# Designing a minibinder against a mitochondrial inner membrane protease subunit

Target, a mitochondrial inner membrane protease subunit from Sordariomyceta (possibly a single domain): MPLPQFLKHRHASAPLLILSTTLKTFFFTHLFLTHIYTLKATRGPSMLPTLEVFGDSVLISRYFRRGRDVKVGDVVSFDSVVVAGEEVIKRVVGMQGDFVVLQDEAGRGEKMLQVPEGHCWVVGDNLSASRDSRHFGPMPMAVIKGKVVAKVFPWSERRWMADGLRLVETY

Starting minibinder, 68 residues: DDEPNEKVLKFFRFLIDRLKKGDEDVEEIMKKLGVKIYRLDDDDDGYIYVMRIKGSIEDFIKFLKEID

This is the structural model for those sequences.
Amino acid sequence: MPLPQFLKHRHASAPLLILSTTLKTFFFTHLFLTHIYTLKATRGPSMLPTLEVFGDSVLISRYFRRGRDVKVGDVVSFDSVVVAGEEVIKRVVGMQGDFVVLQDEAGRGEKMLQVPEGHCWVVGDNLSASRDSRHFGPMPMAVIKGKVVAKVFPWSERRWMADGLRLVETY
Amino acid sequence: DDEPNEKVLKFFRFLIDRLKKGDEDVEEIMKKLGVKIYRLDDDDDGYIYVMRIKGSIEDFIKFLKEID
């Protein structure tokens, strides 16, 4: 007596296929959101005017973790040494081998260093309100958690993250 | 002779001073040497200058010794 005739595979397999596909989609979406890109709300004055003190959200690409393919001008995230578990955002202004010169407006005090191998120099876009490499020195690229590639929220102000450095040239 | 950073710093200061004065010859020199200078500033709070050297730093320092 053939048993399978009243157990049609199409009927028995359709709910299972739908469940399997739904689970696969959910798992891959979850992996994408947690391993490739992260949406993060930002706060604080250190990246003004690029990022507002409140209300901005940014898209962070985790491909750039540990400084992979990071370039001068990129905005990166890394874990704060001051507040455990807090991820902070600064701009890379120097890579290994670059010379960084800090001077005040009057040019009276200046300090120069060459960025060591495996390190970068990070600075907030709002110099007066930022605690960065000017205070804690060169940052190991290995602590970079990702690159901020876009401002996404508020949606009306969405944009790709631009290079904030200006080439010094004659007028 | 063990402080090549001092020659690089003097040259960097020279380039910045000339660029602020609008010296067009300095731009041509920087192009030939593969040197780019970037500035990040915030109104009157201060400046950060970054000098990037294309090519070997050793060749650049050797060039600086020869122009003295």
């Amino acid at each position: 007596m053939p048993l399978p005739q009243f157990l049609k595979h199409r009927h028995a397999s359709a709910p299972l296929l739908i469940l399997s596909t739904t689970l696969k989609t959910f798992f891959f979406t979850h992996l994408f959101l947690t391993h490739i890109y992260t949406l993060k709300a930002t706060r604080g004055p250190s990246m003004l005017p690029t990022l507002e003190v409140f209300g901005d959200s940014v898209l962070i690409s985790r491909y750039f973790r540990r400084g992979r393919d990071v370039k001068v001008g990129d905005v990166v995230s890394f874990d704060s040494v001051v507040v455990a578990g807090e991820e902070v955002i600064k701009r890379v202004v120097g890579m290994q081998g670059d010379f960084v010169v800090l001077q005040d407006e009057a040019g009276r005090g200046e300090k120069m260093l060459q960025v060591p191998e495996g390190h970068c120099w990070v600075v907030g876009d709002n110099l007066s309100a930022s605690r960065d490499s000017r205070h804690f020195g060169p940052m190991p690229m290995a602590v970079i958690k990702g690159k901020v590639v876009a401002k996404v929220f508020p949606w009306s102000e969405r944009r790709w993250m631009a290079d904030g450095l200006r080439l010094v040239e004659t007028y | 002779d063990d402080e090549p950073n001092e020659k690089v710093l003097k040259f960097f200061r020279f380039l910045i001073d000339r660029l602020k004065k609008g010296d067009e010859d300095v731009e041509e020199i920087m192009k030939k040497l593969g040197v780019k200078i970037y500035r990040l500033d915030d109104d009157d709070d201060g400046y950060i200058y970054v000098m990037r050297i294309k090519g070997s730093i050793e060749d650049f320092i050797k060039f600086l010794k020869e122009i003295d």

The site is formed largely by two target strands and the loops beside them. In the starting design, the binder's second strand pairs with the target's Phe99 and Val101, while its first strand pairs with Arg166 and Val168, near the target's C-terminal tail. The binder's first helix lies across the target's Phe99, Val101 and Met112.

No binder here has been made or tested: all structures and binding effects are computed. Each variant is built on the best design so far, the running best, and compared with it. Mutations are always in the binder, and residues numbered above 68 always belong to the target.

## The second strand and its neighbors

The first variant is R13E+Y49E. Arg13, in the first helix, forms a salt bridge with the target's Glu110, while Tyr49, in the second strand, pairs with the Val101 backbone and rests on Val168. The interaction is predicted to keep about the strength of the starting design, which remains the running best. Glu13 hydrogen-bonds to the Met112 backbone, and Glu49 preserves the strand pairing but sits near the like-charged Glu110. New helix contacts with Phe99 and Met112 may offset the poorer electrostatics.

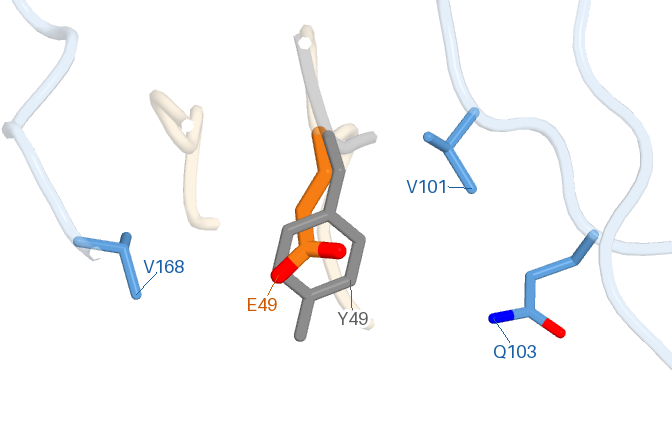
Y49E beside the target's Val101, Gln103 and Val168, with the old side chain gray, the new one orange and target residues blue. Only one of the repeated predictions is pictured each time, with dashes for its possible hydrogen bonds; the text goes by what most predictions agree on, which may be fewer bonds.

I48V+M51F changes two second-strand residues. Ile48 contacts the target's Leu102, Val123 and Arg134, and Met51 meets Phe99 through both backbone and side chain. The predicted effect on affinity is beneficial, and this becomes the running best. Val48 retains only Arg134, while Phe51 keeps the backbone bond and turns to Val101. The binder's Phe12 gains Phe99 and Met112, and Ile16 gains Val101, so a better-seated helix may explain the gain, though neither mutation can be credited alone.

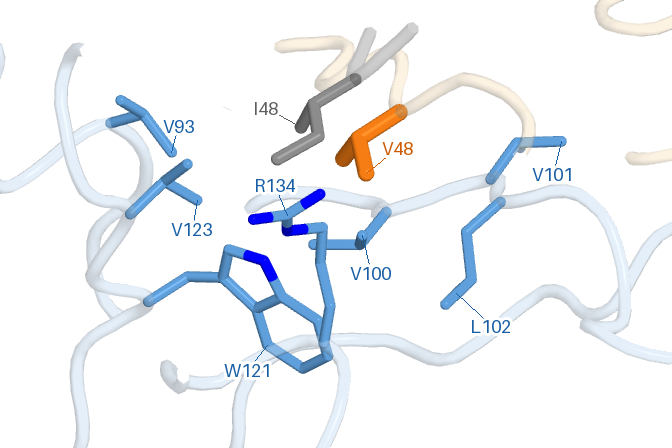
I48V among the target's Leu102, Val123 and Arg134.

R13Y+K36N replaces two basic residues: Arg13, bridged to the target's Glu110, and first-strand Lys36, now bridged to Glu169. The binder is predicted to hold the target less firmly. Tyr13 lies against Val101 and Glu110, and Asn36 finds no lasting partner. Losing both ion pairs is a plausible cause, although the first variant gave up Arg13 at no net cost.

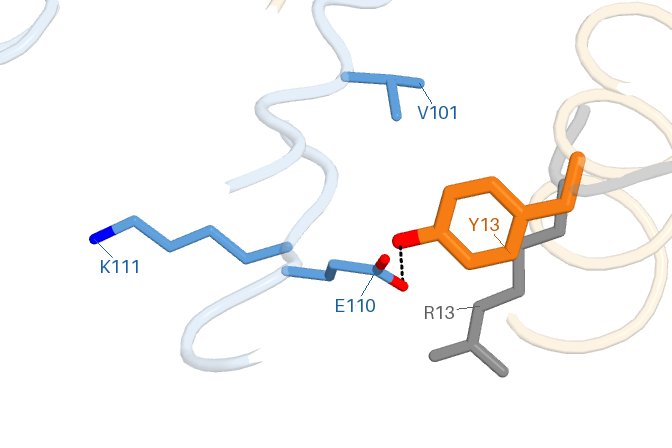
R13Y near the target's Val101, Glu110 and Lys111.

V48A+F51L shrinks the side chains resting on the target's Arg134 and Val101, respectively. The model records a regression from the running best. Ala48 only grazes Val101 and Leu102, Leu51 moves to Phe99, and the helix loses its Phe12–Phe99 and Ile16–Val101 contacts. Alanine may be too small to cover the surface at position 48.

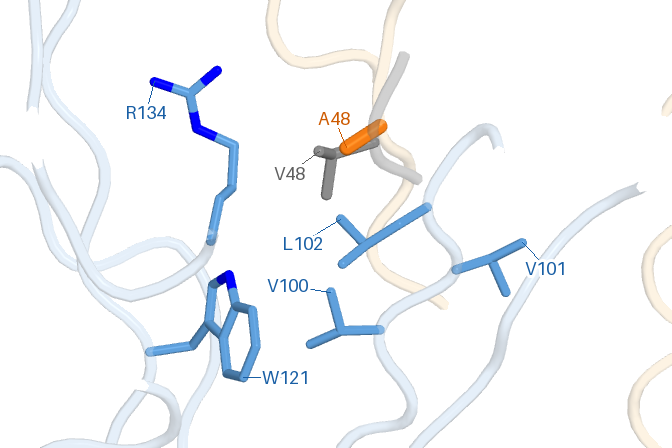
V48A beside the target's Val101, Leu102 and Arg134.

In I16S+E27R+V50L, Ile16 starts against the target's Val101, second-helix Glu27 against Tyr171, and Val50 against Val93, Asp98 and Val100. The model expects binding to fall. Ser16 loses steady contact, Arg27 merely brushes Thr170, and Leu50 exchanges Val100 for Val72. Likely costs are the lost hydrophobic contact at 16 and the replacement of valine, which suits a strand well, at 50.

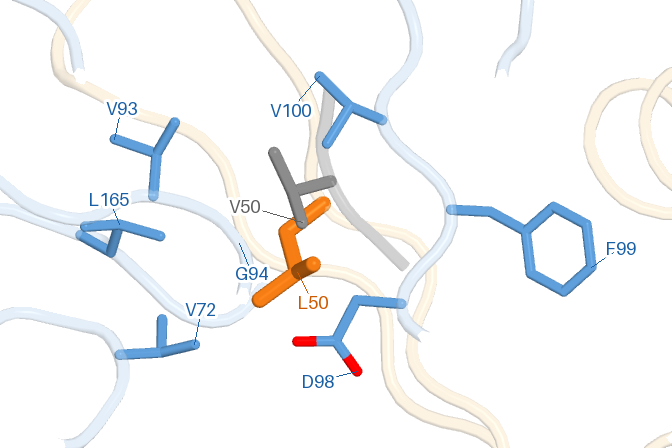
V50L among the target's Val72, Val93, Asp98 and Val100.

## The first strand and the target's tail

R39A+D41E+F51M alters first-strand Arg39 and loop residue Asp41, which only skim the target's Val168 and Leu127, and reverts Phe51, which rests on Val101. The variant is a predicted winner for binding and becomes the running best. Ala39 makes a backbone hydrogen bond with Arg166, Glu41 forms a salt bridge with it, and Met51 returns to Phe99. Removing a positive charge and lengthening an acid plausibly suit the target's arginine. Evidently Phe51 is dispensable in this combination.

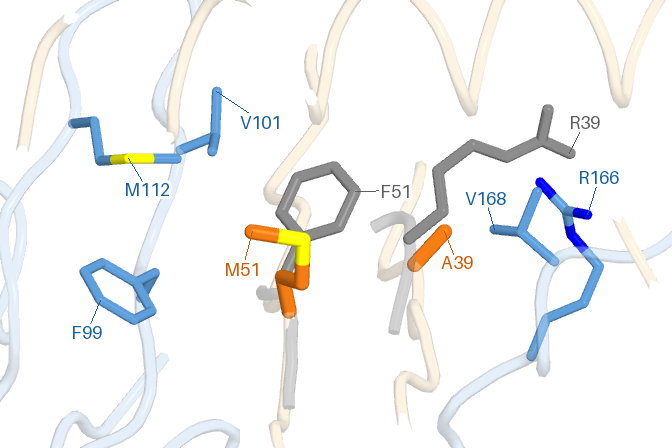
F51M and R39A with the target's Phe99, Val101, Arg166 and Val168.

L19W+D23Y introduces two aromatic rings. Leu19, in the first helix, contacts the target's Val168 and Glu169, and loop residue Asp23 scarcely reaches Thr170. The interaction probably loses strength in the prediction. Trp19 spans Arg166 and Val168, Tyr23 has no regular partner, and the Glu27–Thr170 hydrogen bond and Lys36–Leu167 contact disappear. The bulky tryptophan may disturb the fit along the tail.

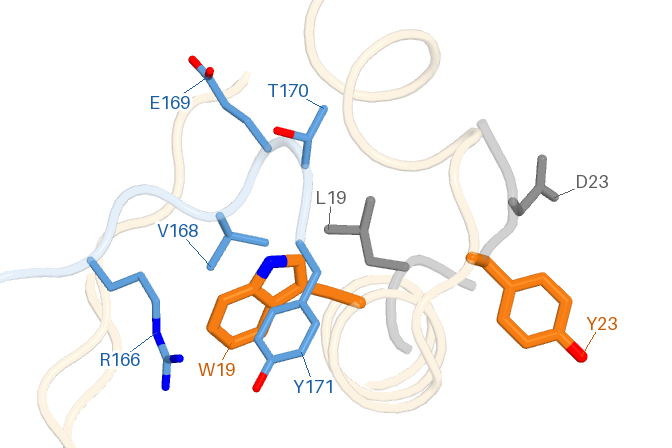
L19W and D23Y along the target's Arg166, Val168, Glu169 and Thr170.

L9I+E41Y+D42E combines helix and loop mutations. Leu9 covers the target's Val101, Glu110 and Met112, Glu41 bridges to Arg166, and Asp42 hydrogen-bonds to the Leu127 backbone. The computed effect on affinity is detrimental. Ile9 no longer reaches Val101, and the loop residues swap partners, with Tyr41 on Leu127 and Glu42 bridging to Arg166. Since a salt bridge survives, the cost may lie in the rearranged loop or in isoleucine's different shape.

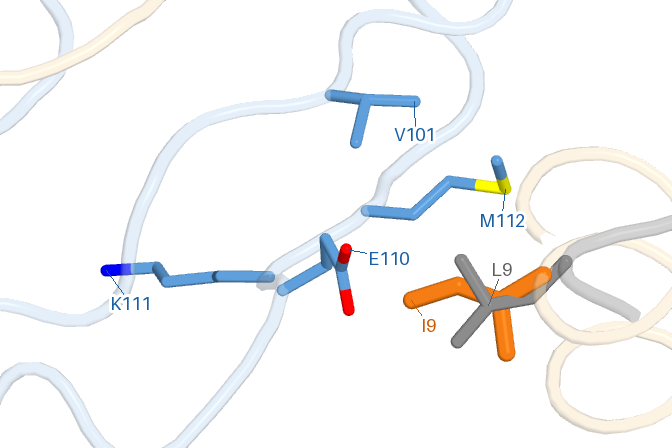
L9I beside the target's Val101, Glu110 and Met112.

L19F+D23V+R52L replaces Leu19 on the target's Val168 and Glu169, Asp23 at the fringe of Thr170, and second-strand Arg52, which contacts Val72 and forms a salt bridge with Asp98. The binder is predicted to hold the target far less firmly. No reliable bound arrangement emerges, so there are no new contacts to interpret. Depriving Asp98 of its partner and crowding position 19 are both possible causes.

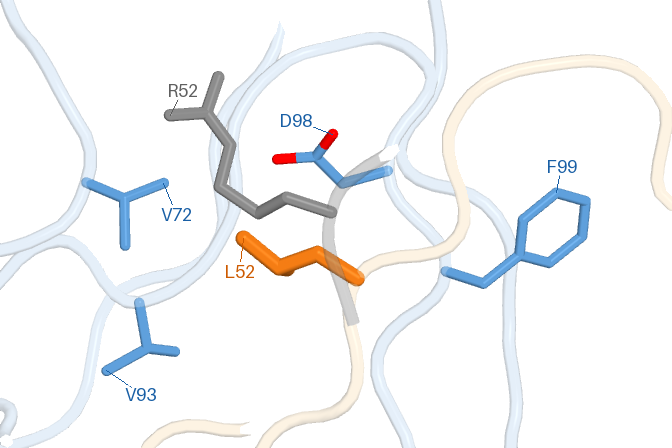
R52L near the target's Val72, Val93 and Asp98.

In E24V+K36L+A39K, Glu24 hardly meets the target's Thr170, Lys36 lies on Leu167, and Ala39 pairs with the Arg166 backbone. The prediction is a step back from the running best. All three replacements keep the same partners, so the contacts do not explain it. One possibility is that Lys39 restores an unwelcome positive charge beside Arg166.

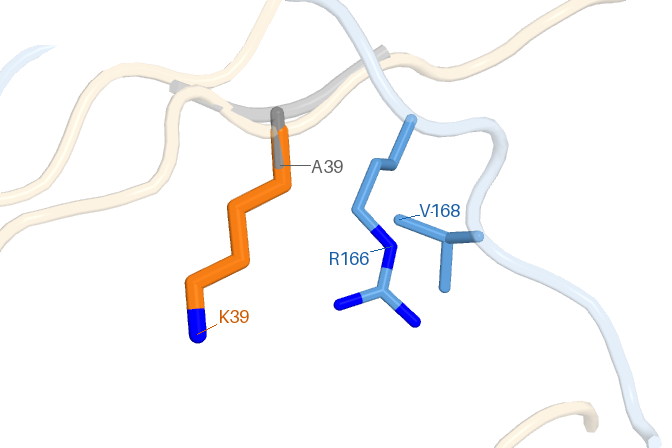
A39K beside the target's Arg166 and Val168.

## Loops, helices and strand edges

L9V+E41Y returns to Leu9, on the target's Val101, Glu110 and Met112, and to Glu41, bridged to Arg166. The model expects binding to fall sharply. Val9 reaches only Met112, Tyr41 moves to Leu127, and the binder's Asp42 loses its hold on Leu127. Compared with L9I+E41Y+D42E, position 9 is smaller and no acid takes over the salt bridge; either difference could account for the larger drop.

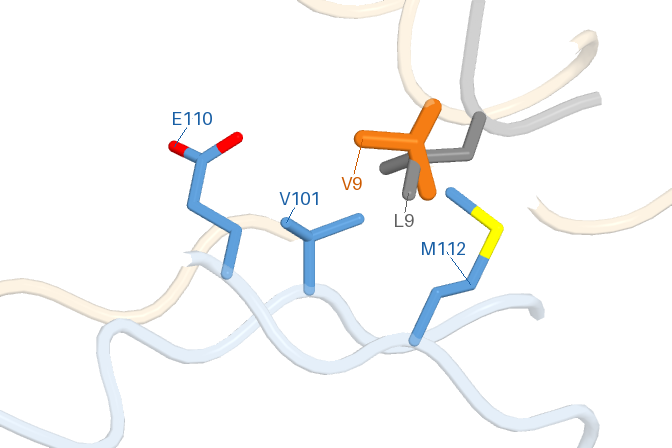
L9V with the target's Val101, Glu110 and Met112.

G22Q+Y47S+M51L changes loop residues Gly22, just within reach of the target's Thr170, and Tyr47, on Gln103, along with Met51 on Phe99. This variant is a predicted loser for binding. Gln22 stays peripheral, Ser47 trades side-chain packing for a backbone bond to Gln103, and Leu51 keeps both interactions with Phe99. The lost ring or the loss of glycine's flexibility may matter, as may leucine's shape at 51.

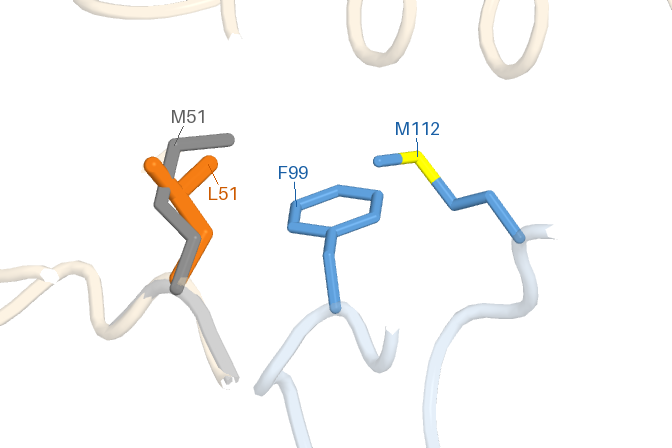
M51L beside the target's Phe99 and Met112.

I37L+I57V is chemically conservative. First-strand Ile37 pairs with and rests on the target's Val168, while third-helix Ile57 lightly touches Gly97, Phe99 and Gln114. The modelled interaction loses strength against the running best. Leu37 keeps its contacts and Val57 remains marginal, but the binder's Leu19 loses Glu169 and Glu27 loses Thr170. Small changes in shape may loosen the fit along the tail.

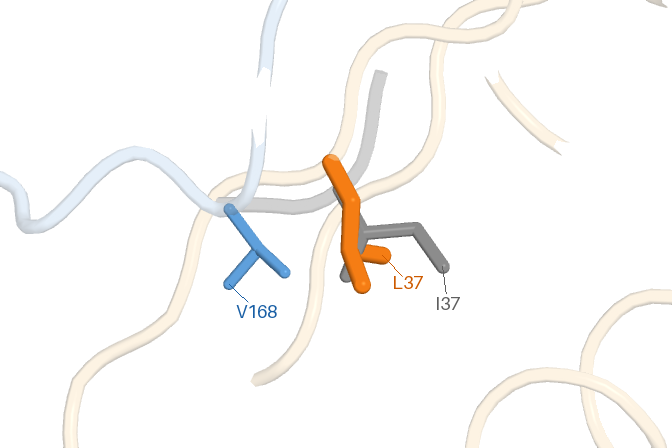
I37L against the target's Val168.

E27R+Y47R introduces two arginines. Glu27 hydrogen-bonds to the target's Thr170 but lies near the like-charged Glu169, and Tyr47 rests on Gln103. The expected effect on affinity is beneficial, giving a new running best. Arg27 hydrogen-bonds to the Glu169 backbone, and the binder's Ile16 and Lys20 gain Tyr171, although Arg47 approaches the positive Arg166. Relief of repulsion at Glu169 may help, but E27R also appeared in the unfavorable I16S+E27R+V50L, so its value may depend on context.

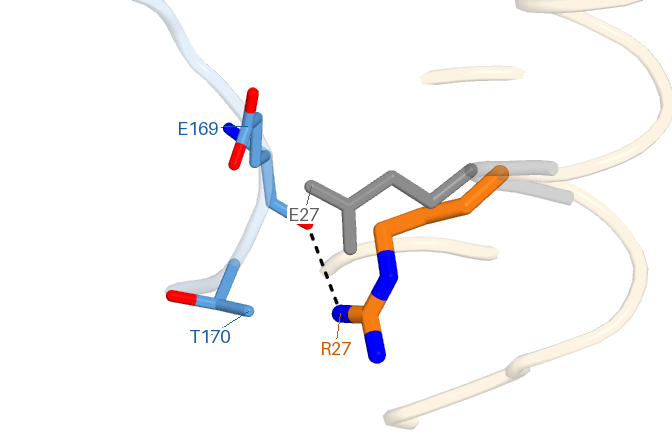
E27R beside the target's Glu169 and Thr170.

D43N+I53V changes loop residue Asp43, which grazes the target's Pro49, and second-strand Ile53, which lies on Phe99. The binder is predicted to hold the target about as firmly, and the running best is retained. Asn43 makes no persistent contact, and Val53 still reaches Phe99. These positions appear to tolerate modest changes.

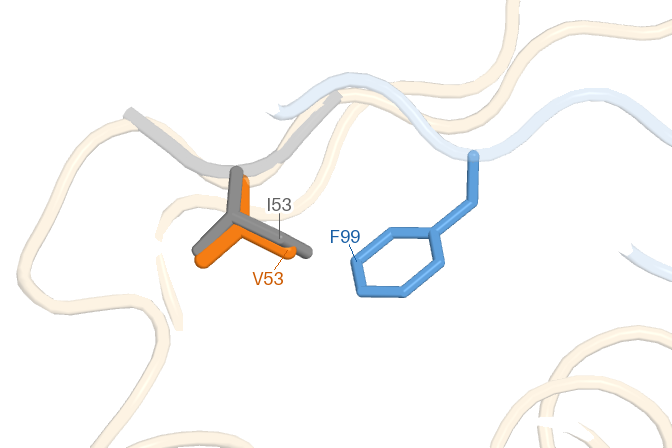
I53V against the target's Phe99.

## Along the first helix

In L19F+K20Q, Leu19 now only skims the target's Val168, Glu169 and Tyr171, while Lys20 lies against Tyr171. The model records a large regression. Phe19 presses on Val168 and Glu169, but Gln20 and Ile16 both lose Tyr171, and farther along the helix Asn5 loses its hydrogen bond to Met112. The ring may displace the helix, consistent with the other aromatic substitutions at 19, though losing Lys20 could also contribute.

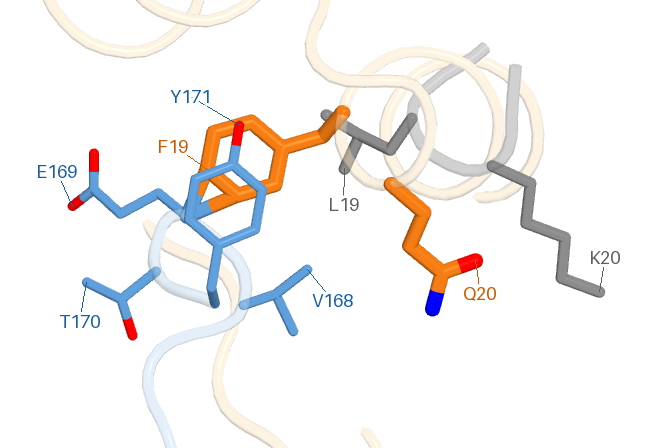
L19F and K20Q near the target's Val168, Glu169 and Tyr171.

L9F+M30N replaces Leu9, now on the target's Glu110, Lys111 and Met112, and second-helix Met30, barely in contact with Val168. The model expects binding to fall steeply. The binder shifts on the target: Phe9 meets Phe99, Met112 and Leu113, while Asn5, Val8 and Phe12 lose contacts with Met112. Asn30 has no steady partner. The ring may be too large for its place, or polar Asn30 may unsettle the binder's own packing.

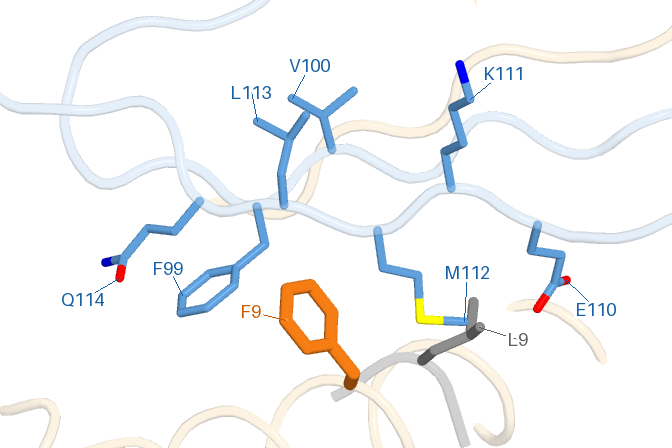
L9F among the target's Phe99, Glu110, Met112 and Leu113.

N5L+D44P changes Asn5, which rests on the target's Met112 and hydrogen-bonds to its backbone, and loop residue Asp44, which has no consistent partner. It is a predicted winner for binding and becomes the running best. Leu5 covers Phe99, Met112 and Leu113, Pro44 just brushes Arg166, and Leu19 settles back onto Val168 and Glu169. Leucine suits this hydrophobic patch and proline may stiffen the loop, but their contributions are not separated.

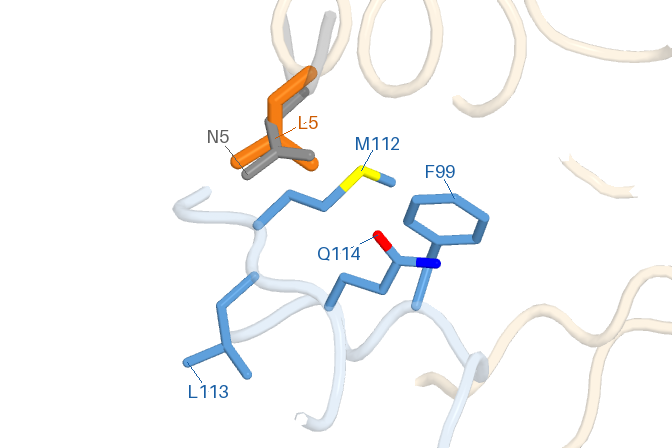
N5L against the target's Phe99, Met112 and Leu113.

## What the target wants from a binder

That last variant is the best overall. It carries N5L+E27R+R39A+D41E+D44P+Y47R+I48V, has a confidently modelled interface, and is predicted to bind far better than the starting design.

Final sequence: DDEPLEKVLKFFRFLIDRLKKGDEDVREIMKKLGVKIYALEDDPDGRVYVMRIKGSIEDFIKFLKEID

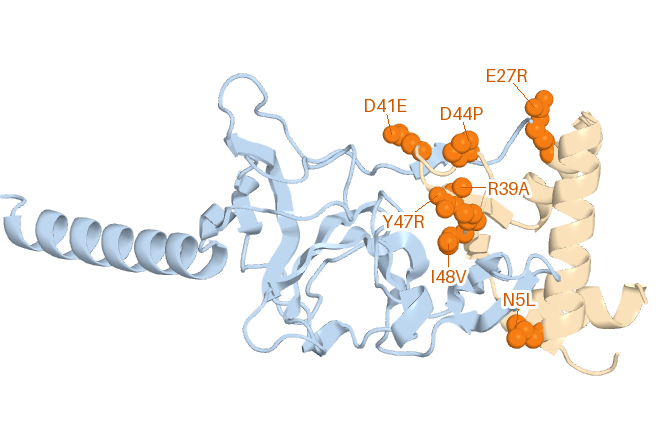
The final complex, with the target pale blue, the binder pale orange and side chains that differ from the start as orange spheres.

The predictions favor backbone pairing along two edges: binder positions 37 and 39 with the target's Val168 and Arg166, and positions 49 and 51 with Val101 and Phe99. The favored strand side chains are largely hydrophobic, with isoleucine at 37, alanine at 39, valine at 48 and 50, methionine or phenylalanine at 51, and isoleucine or valine at 53. In the binder's first helix, Leu5, Val8, Leu9 and Phe12 cover the target's Phe99, Val101 and Met112, while Ile16, Leu19 and Lys20 meet Tyr171.

Around this core, the predictions favor binder arginines at 13, 27 and 52, facing the target's Glu110, Glu169 and Asp98. The best design also has Glu41, Pro44 and Arg47 in the loop between its strands, although Glu41 ends up bonded to the Gly164 backbone instead of bridging to Arg166.

The changes to avoid, by these predictions, are replacing the binder's Leu9, putting an aromatic ring at 19 or 41, shrinking Ile16 or Val48, and removing the charge at 36 or 52. Every variant combines mutations, so these preferences are inferred from combinations and remain to be tested singly.